# Substitutions in a helical minibinder against a Pricia carboxypeptidase-like regulatory domain

The surface covered by this minibinder belongs to a carboxypeptidase-like regulatory domain-containing protein from Pricia. It spans an acidic loop, a patch of leucine and phenylalanine side chains bordered by polar residues, and a partly helical stretch near the C terminus. All structures and outcomes described here were computed, and none was measured in a binding experiment.

Target sequence: MKTVFLFVSLMLSMAAAAQSYGSVSGTIIDMEMNGEPLLFANIELKGAQKSAQTNLNGNFEIAEVDPGTYILAISFPGYETLEMPVKIEQNKRVSVQRELNAKSIDIGAALQAEGISKRQISGLVSSSSR

Starting binder, 75 residues: NHLTKRERRFVRSILSLFQGIKIYKEMKEEGADEKEIKEIFNQTKEFFERIKKEFGEMLSEEFIEEMEKFFEENQ

Folding the sequences together gives this model.
């Protein structure tokens, strides 16, 4: 009888631990534009197989993360990728604020780096610039 | 390579718009949660409206029409 209670108690403990998540949230800013929010930056929590994007205010959240140490990777087209370690603890939210630096601010080079064709660029800009 | 501050904001804004569209298309192809797909779509559309308001004179009529068609057809 004690053995049955021990197994049930152990399984209940394991279930409780599996439901004790943490999270990471934060804000990504654009150093080229005096710390303006950076919309649609890619946020990856390596090791947890979870990702997010920054919203219109440069904010992101990755919830329901098992406790552990992960690498937070922050990227945006034309900007240098930033990687940093983060420790996730149960029932806690890690808050971060980080900045990205552009690799280039030349309009043609930045668009080309993302595979945006010259035809798309020509259709983008008004031809009335003369 | 000397862009004005306004021109740099324009370039960054266009990159963000295309990134939002890319994320939307990737999420649809991967069968992501419909609520998440809708959120990305609405944020991307709202950002396009902000670009039109701030940089409308820099956008061709053809581009505006193509973007409006895209958002209408995918809503």
């Amino acid at each position: 009888m004690k053995t049955v209670f021990l197994f049930v108690s152990l399984m209940l403990s394991m279930a409780a631990a599996a439901q004790s998540y943490g999270s990471v949230s934060g804000t990504i800013i654009d150093m080229e534009m005096n710390g303006e929010p950076l919309l649609f930056a890619n946020i990856e929590l390596k090791g947890a197989q979870k990702s997010a994007q920054t919203n219109l205010n440069g904010n992101f959240e990755i919830a329901e993360v098992d406790p552990g140490t992960y690498i937070l990777a922050i990227s945006f087209p034309g900007y240098e990728t930033l990687e940093m370690p983060v420790k996730i603890e149960q029932n806690k939210r890690v808050s971060v604020q980080r900045e990205l630096n552009a690799k280039s601010i030349d309009i043609g080079a930045a668009l080309q780096a993302e595979g945006i064709s010259k035809r798309q660029i020509s259709g983008l800009v008004s031809s009335s610039s003369r | 390579n000397h862009l004005t501050k306004r021109e740099r904001r324009f370039v960054r804004s266009i990159l963000s718009l295309f990134q939002g569209i890319k994320i939307y298309k990737e999420m649809k192809e991967e069968g992501a949660d419909e609520k998440e797909i809708k959120e990305i779509f609405n944020q991307t559309k709202e950002f396009f409206e902000r670009i039109k308001k701030e940089f409308g004179e820099m956008l061709s009529e053809e581009f505006i029409e193509e973007m409006e068609k895209f958002f209408e057809e995918n809503q």

In the starting model, binder helix 1 ran from the target's acidic D30 and E36 past its hydrophobic L39, F40 and F76, while helix 2 covered target F40 and L56. Each variant was built on and compared with the current lead, initially this starting design. Substitutions always refer to the binder.

## L3K/I14P

L3K/I14P sharply decreased predicted affinity. Binder L3, in a loop, and I14, in helix 1, had only grazed target I107 and L111, respectively, yet the variant could not be placed reliably on the target. Proline lacks a backbone amide hydrogen, so it may have disrupted the main binding helix.

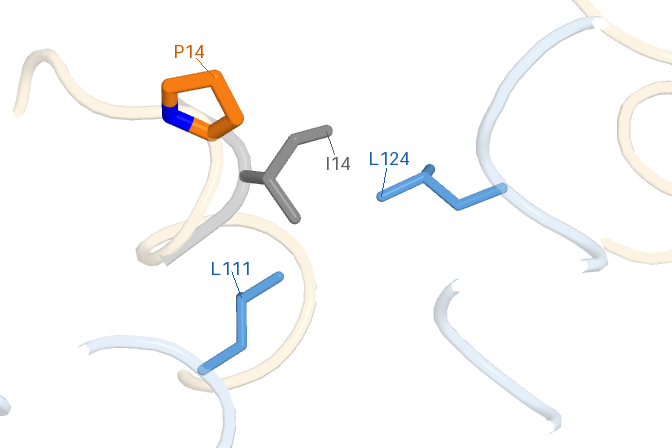
I14P overlaid on the earlier design's pose, with the old side chain gray, the new one orange, and target L111 and L124 blue. Each close-up shows one of several predicted models, with close polar atoms joined by dashes; some don't hold up in repeat predictions, and the text doesn't count them.

## F10V/F63G

F10V/F63G was predicted to be harmful. In helix 1, valine lost the phenylalanine's contact with target L124. Position 63 in helix 3, previously without a steady partner, gained a backbone hydrogen bond to target G123, but binder S16 lost its bond to target L39. Glycine may have loosened the helical bundle.

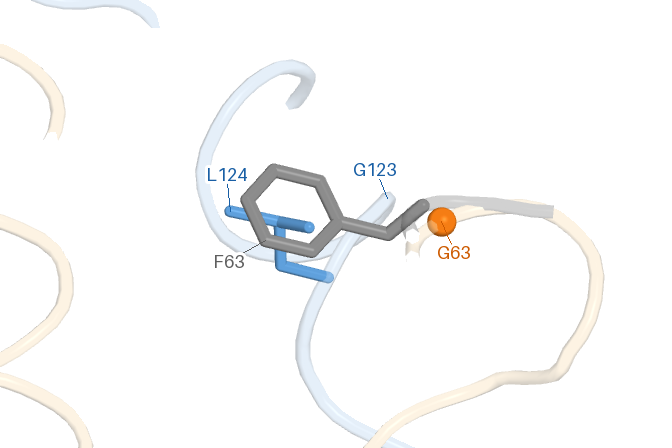
F63G beside target G123 and L124.

## K5Y/V11I

Predicted affinity increased with K5Y/V11I, which became the current lead. In helix 1, K5 had only brushed target M33 and N34, whereas tyrosine lay against M33 and hydrogen-bonded to target E36. Binder I11 kept valine's contact with target I107. A ring tipped with a hydroxyl plausibly suited this partly hydrophobic, partly acidic loop, although the larger isoleucine could also have contributed.

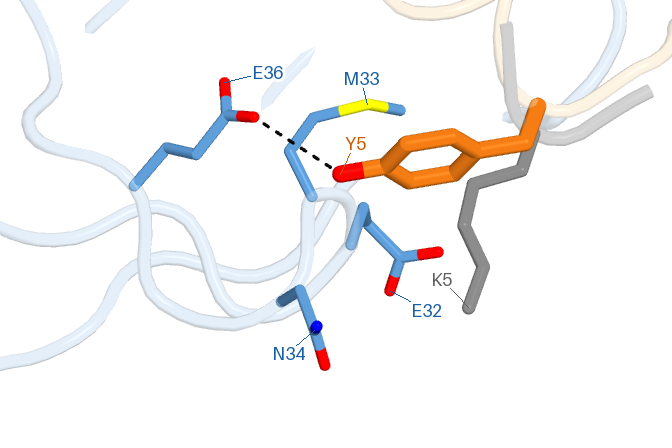
K5Y with target E32, M33, N34 and E36.

## F18W/I40S

F18W/I40S lowered predicted affinity. Binder F18 in helix 1 had touched target I116 and Q120, and tryptophan retained only I116. In helix 2, serine gave up isoleucine's marginal contacts with target F40 and Q53, and binder T44 also lost target F40. Serine may have been too small and polar to support packing around that ring.

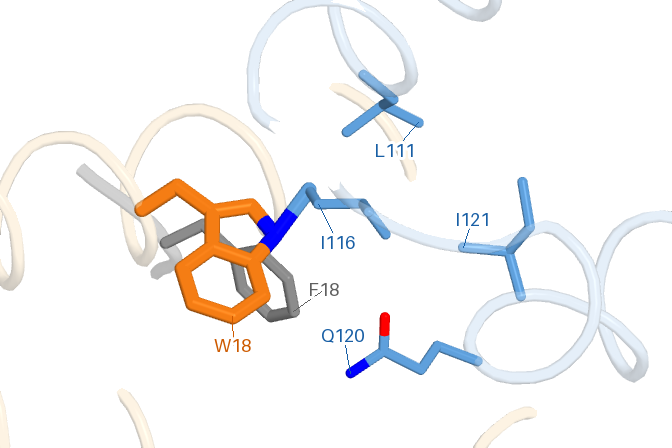
F18W among target L111, I116, Q120 and I121.

## I14S/L59Q

The prediction for I14S/L59Q was a decrease in affinity. Binder position 14 traded a glancing contact with target I121 for packing on target L124, while loop position 59 had no lasting contact in either form. The hydrogen bond from binder S16 to target L39 disappeared. Making two hydrophobic residues polar may have altered the binder's own packing.

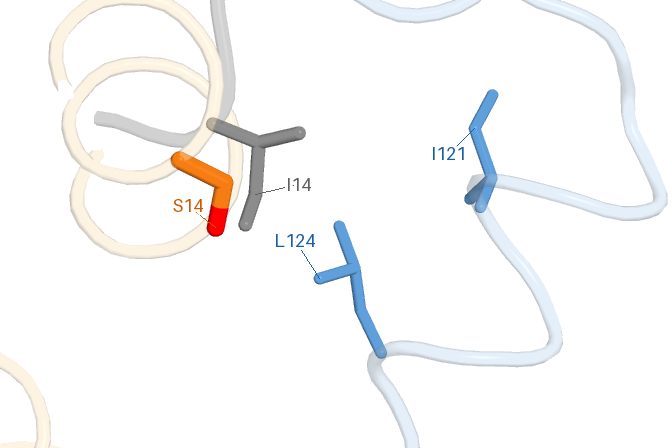
I14S near target I121 and L124.

## T44A/F47H

T44A/F47H, both in helix 2, was predicted to be helpful and was carried forward. Alanine rested on target F40 as threonine had. Histidine kept phenylalanine's contact with target L39 but not with L56, and binder S16 gained packing against target F76. The smaller side chains may have let the binder settle differently, but the contacts offered no clear explanation.

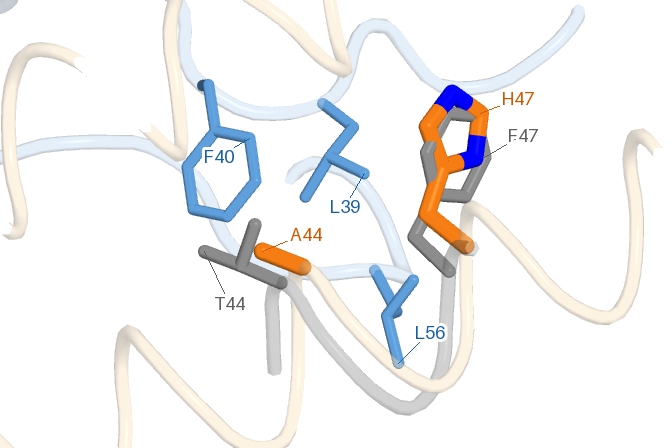
T44A and F47H with target L39, F40 and L56.

## N1S/A32E

N1S/A32E left predicted affinity essentially unchanged and was not kept. Both positions lay in binder loops and had no persistent contact with the target before or after, which probably explained the tolerance.

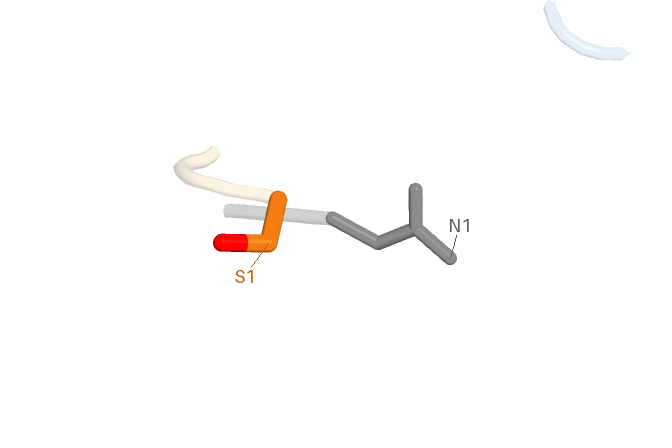
N1S, with no target residue close enough to draw.

## Q19W/E46V

Predicted affinity fell with Q19W/E46V. In helix 1, tryptophan retained glutamine's contacts with target F40 and P77, adding target F76 and a hydrogen bond to the F40 backbone. Valine in helix 2 still met target L56. However, binder S16 lost its hold on target L39 and F76, and binder R12 lost target L38. The bulky ring may have gained its contacts at its neighbors' expense.

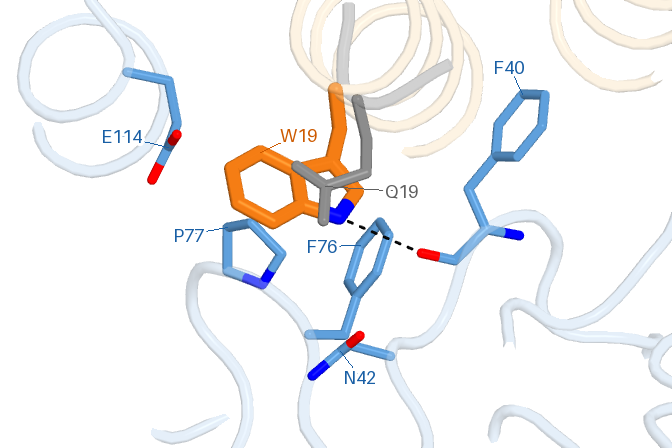
Q19W with target F40, N42, F76, P77 and E114.

## S16I/G20V

S16I/G20V was predicted to be very harmful. Binder S16 had hydrogen-bonded to the backbone of target L39 and touched target F76, while G20, a helical turn away, had skimmed target F40. No dependable binding pose emerged for the variant. Two branched side chains probably crowded this close approach, and isoleucine could not replace serine's hydrogen bond.

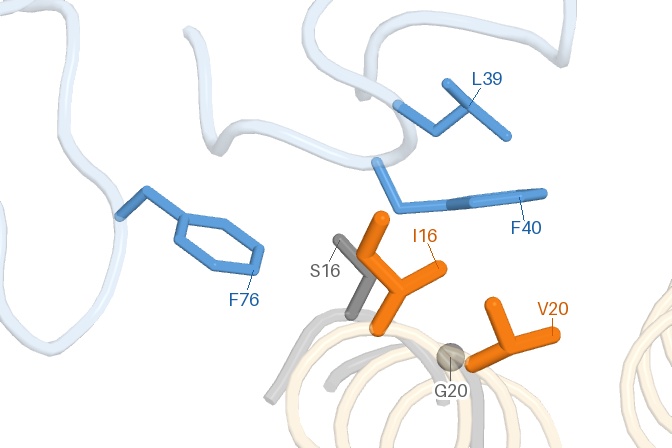
S16I and G20V with target L39, F40 and F76.

## R9Q/Q19R

A large decrease in predicted affinity followed R9Q/Q19R. Binder position 9 in helix 1 stayed against target M33 but lost its salt bridge to target E36. Arginine at position 19 exchanged packing on target F40 for a bond to its backbone and touched target F76 and P77, while binder S16 lost F76. The missing charge pair, the longer side chain at 19, or both could have outweighed new contacts with the target's tail.

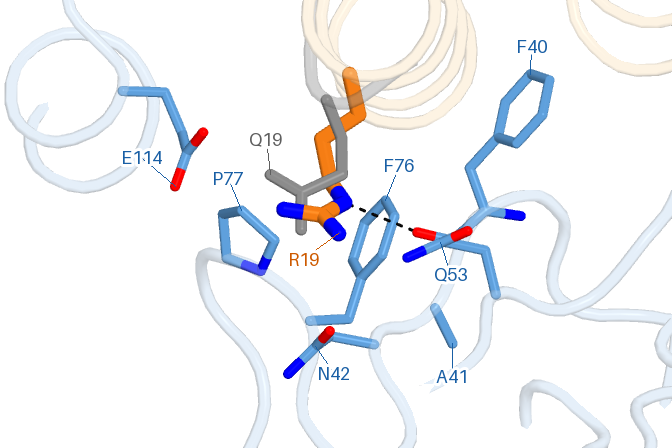
Q19R amid target F40, N42, Q53, F76 and P77.

## Q19N/I40L

Q19N/I40L increased predicted affinity and became the current lead. Asparagine, one carbon shorter than glutamine, kept target P77 and replaced packing on target F40 with hydrogen bonds to the F40 backbone and target N42. Leucine at binder position 40 reached target Q53 as well as F40.

Tryptophan and arginine had also bonded to that backbone, so this bond alone was an unlikely explanation. Asparagine may have supplied it without disturbing binder S16, which now also nestled against target L39. Its contribution was not separated from leucine's.

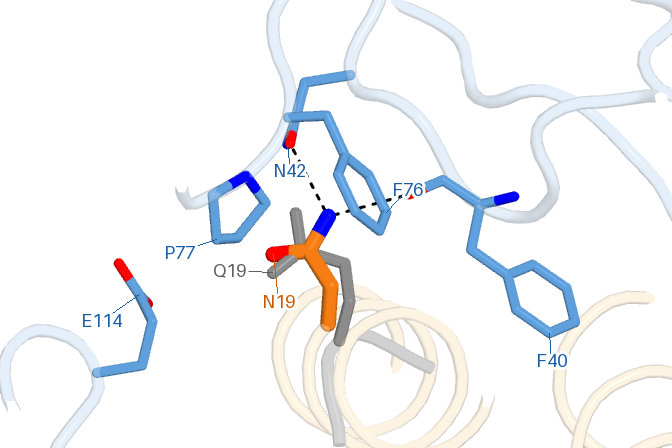
Q19N with target F40, N42, F76, P77 and E114.

## S13D/E29A

S13D/E29A was predicted to be harmless but brought no gain, so the current lead stayed. Although both positions belonged to binder helix 1, neither engaged the target steadily with its old or new side chain.

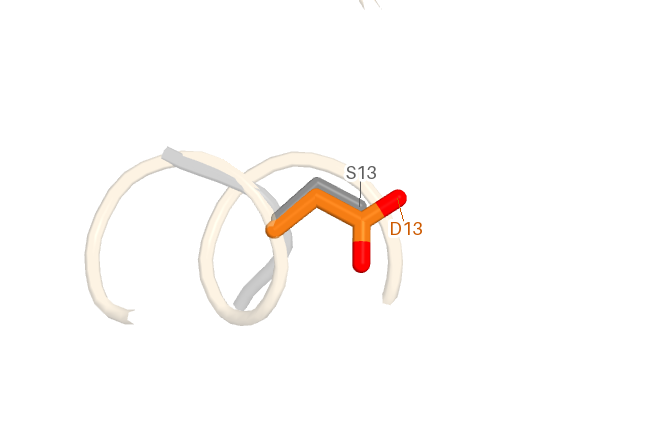
S13D, with no target residue near enough to show.

## G56P/M67I

Predicted affinity held steady with G56P/M67I, which was not adopted. These positions, in binder helices 2 and 3, made no consistent target contact before or after. Proline was apparently tolerable here, away from the main binding helix.

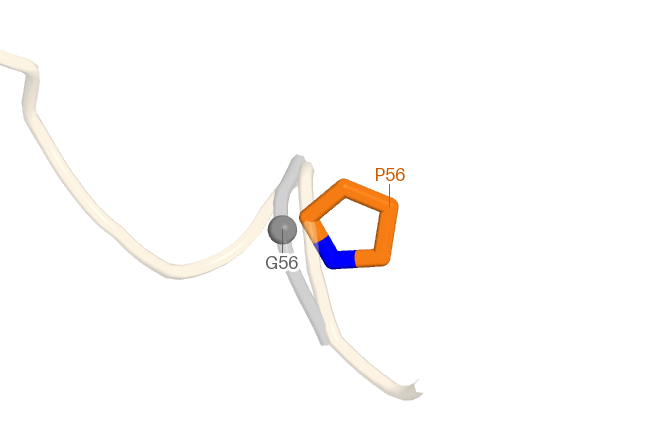
G56P, with no target residue within drawing range.

## L3Y/S16L

L3Y/S16L caused a steep drop in predicted affinity. Tyrosine gave binder position 3 a new contact with target I107. Leucine at 16 kept target L39 and F76 and added L38, but forfeited the hydrogen bond to the L39 backbone. The binder shifted, and its N19 lost the bond to target N42. Together with S16I/G20V, this suggested that position 16 needed a small hydrogen-bonding side chain.

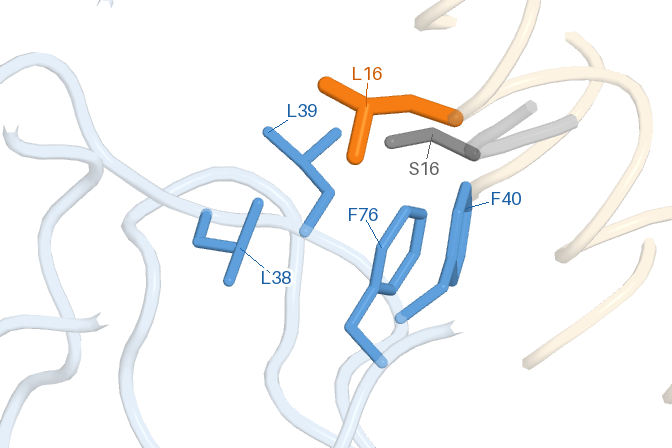
S16L against target L38, L39, F40 and F76.

## R8E/E46Q

R8E/E46Q was strongly harmful in the prediction. Glutamate at position 8 in helix 1 still touched target M33 but brought a negative charge close to target E32. Binder R12 lost its salt bridges to target D30 and E36, meeting target E32 and Y79 instead. Since binder position 46 kept its contact with target L56, repulsion at the acidic loop was the likelier cause.

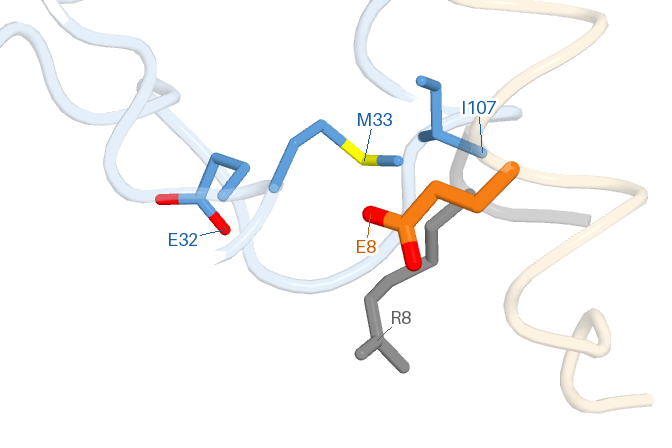
R8E near target E32, M33 and I107.

## I23E/L40F

Predicted affinity decreased greatly with I23E/L40F. Position 23 in helix 1 still met target Q53, and the binder's new phenylalanine kept leucine's contacts with target F40 and Q53. Farther away, binder I14 and F63 lost target I121 and Q120, respectively. The local contacts did not explain so large an effect, though a partly buried charge or excess bulk was possible.

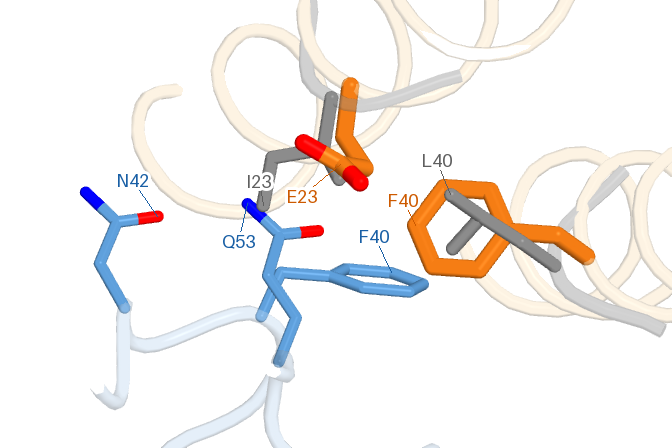
Binder substitutions I23E and L40F with target F40, N42 and Q53.

## I14V/F18L

I14V/F18L made little difference to predicted affinity and was not retained. Valine lost isoleucine's contact with target I121, leucine replaced phenylalanine against target I116, and binder E66 gained a hydrogen bond to target Q120. This side of helix 1 seemed to accept smaller hydrophobic residues.

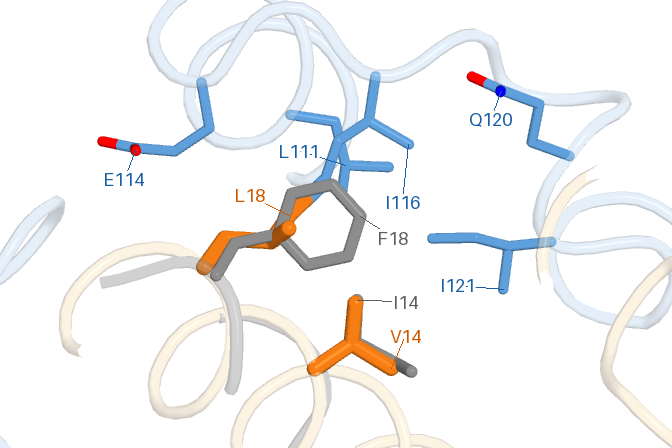
I14V and F18L with target L111, E114, I116, Q120 and I121.

## R8K/F10N

R8K/F10N was predicted to be neutral, leaving the current lead in place. Lysine preserved arginine's contact with target M33, and asparagine preserved phenylalanine's with target L124. The contrast with R8E/E46Q suggested that charge mattered more than exact shape at binder position 8, while position 10 did not appear to require a ring.

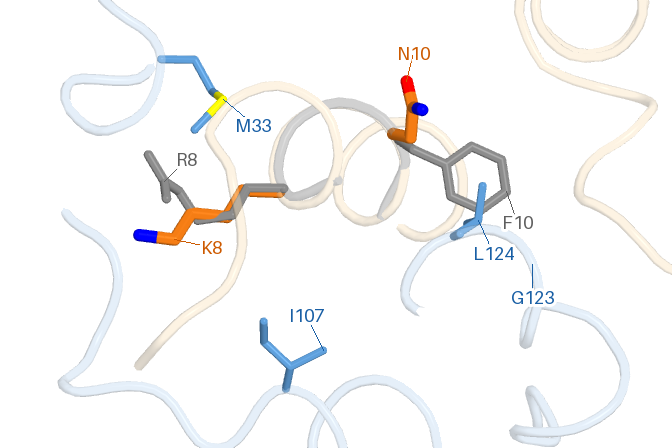
R8K and F10N with target M33, I107, G123 and L124.

## I14V/H47F

With I14V/H47F, predicted affinity stayed about level, and neither substitution was kept. This time valine maintained the contact with target I121. Restoring phenylalanine at binder position 47 added target L56 to histidine's contacts with target L39 and F40. Either ring seemed acceptable, which cautioned against crediting histidine alone for the gain from T44A/F47H.

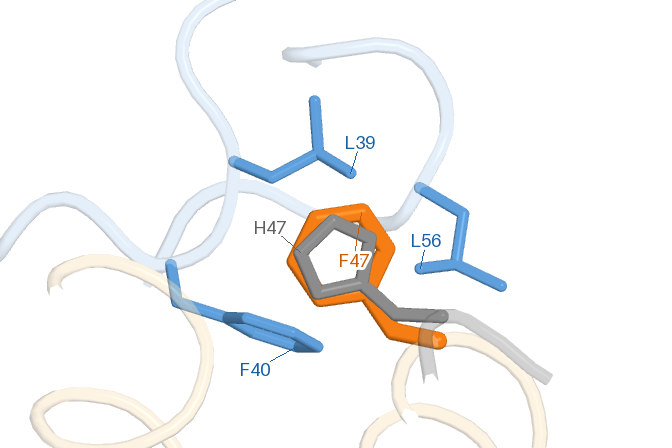
H47F beside target L39, F40 and L56.

## K5Y/V11I/Q19N/I40L/T44A/F47H

The best design combined K5Y/V11I, T44A/F47H and Q19N/I40L. Its predicted affinity was far above that of the starting design, and its interface was modelled with confidence.

Final binder: NHLTYRERRFIRSILSLFNGIKIYKEMKEEGADEKEIKELFNQAKEHFERIKKEFGEMLSEEFIEEMEKFFEENQ

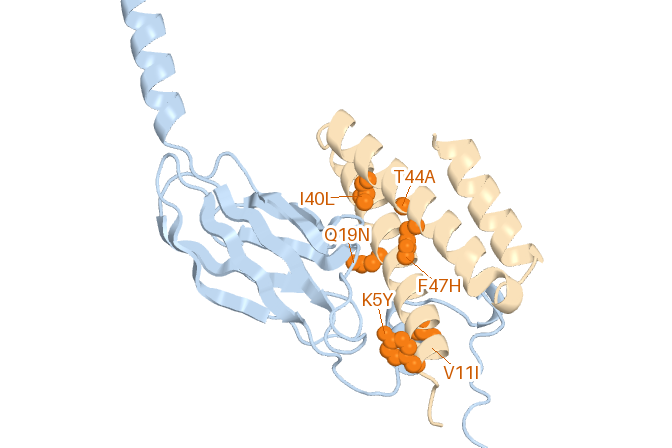
The final complex, with the target pale blue, the binder pale orange, and side chains that differ from the start as orange spheres.

Because substitutions came in pairs, preferences at single positions remained inferences. At the target's acidic loop, the predictions favored positive side chains at binder positions 8, 9 and 12, with R9 and R12 forming salt bridges, and tyrosine at 5 against target M33 and E36. Hydrophobic residues at binder positions 11, 14, 15 and 18 covered the target's helical stretch, with some freedom of size at 14 and 18.

At the center, the predictions favored short polar side chains: binder S16 bonding to the target L39 backbone, and binder N19 to the target F40 backbone and N42. In helix 2, they favored leucine at 40, alanine at 44 and either histidine or phenylalanine at 47, alongside the unchanged Q43 bonding to the target L56 backbone.

The changes to avoid, judging by the variants with lower predicted affinity, were added bulk at binder positions 16, 19 and 20, negative charge at 8 or 23, loss of the charge at 9, serine or phenylalanine at 40, and helix-weakening residues at 14 or 63.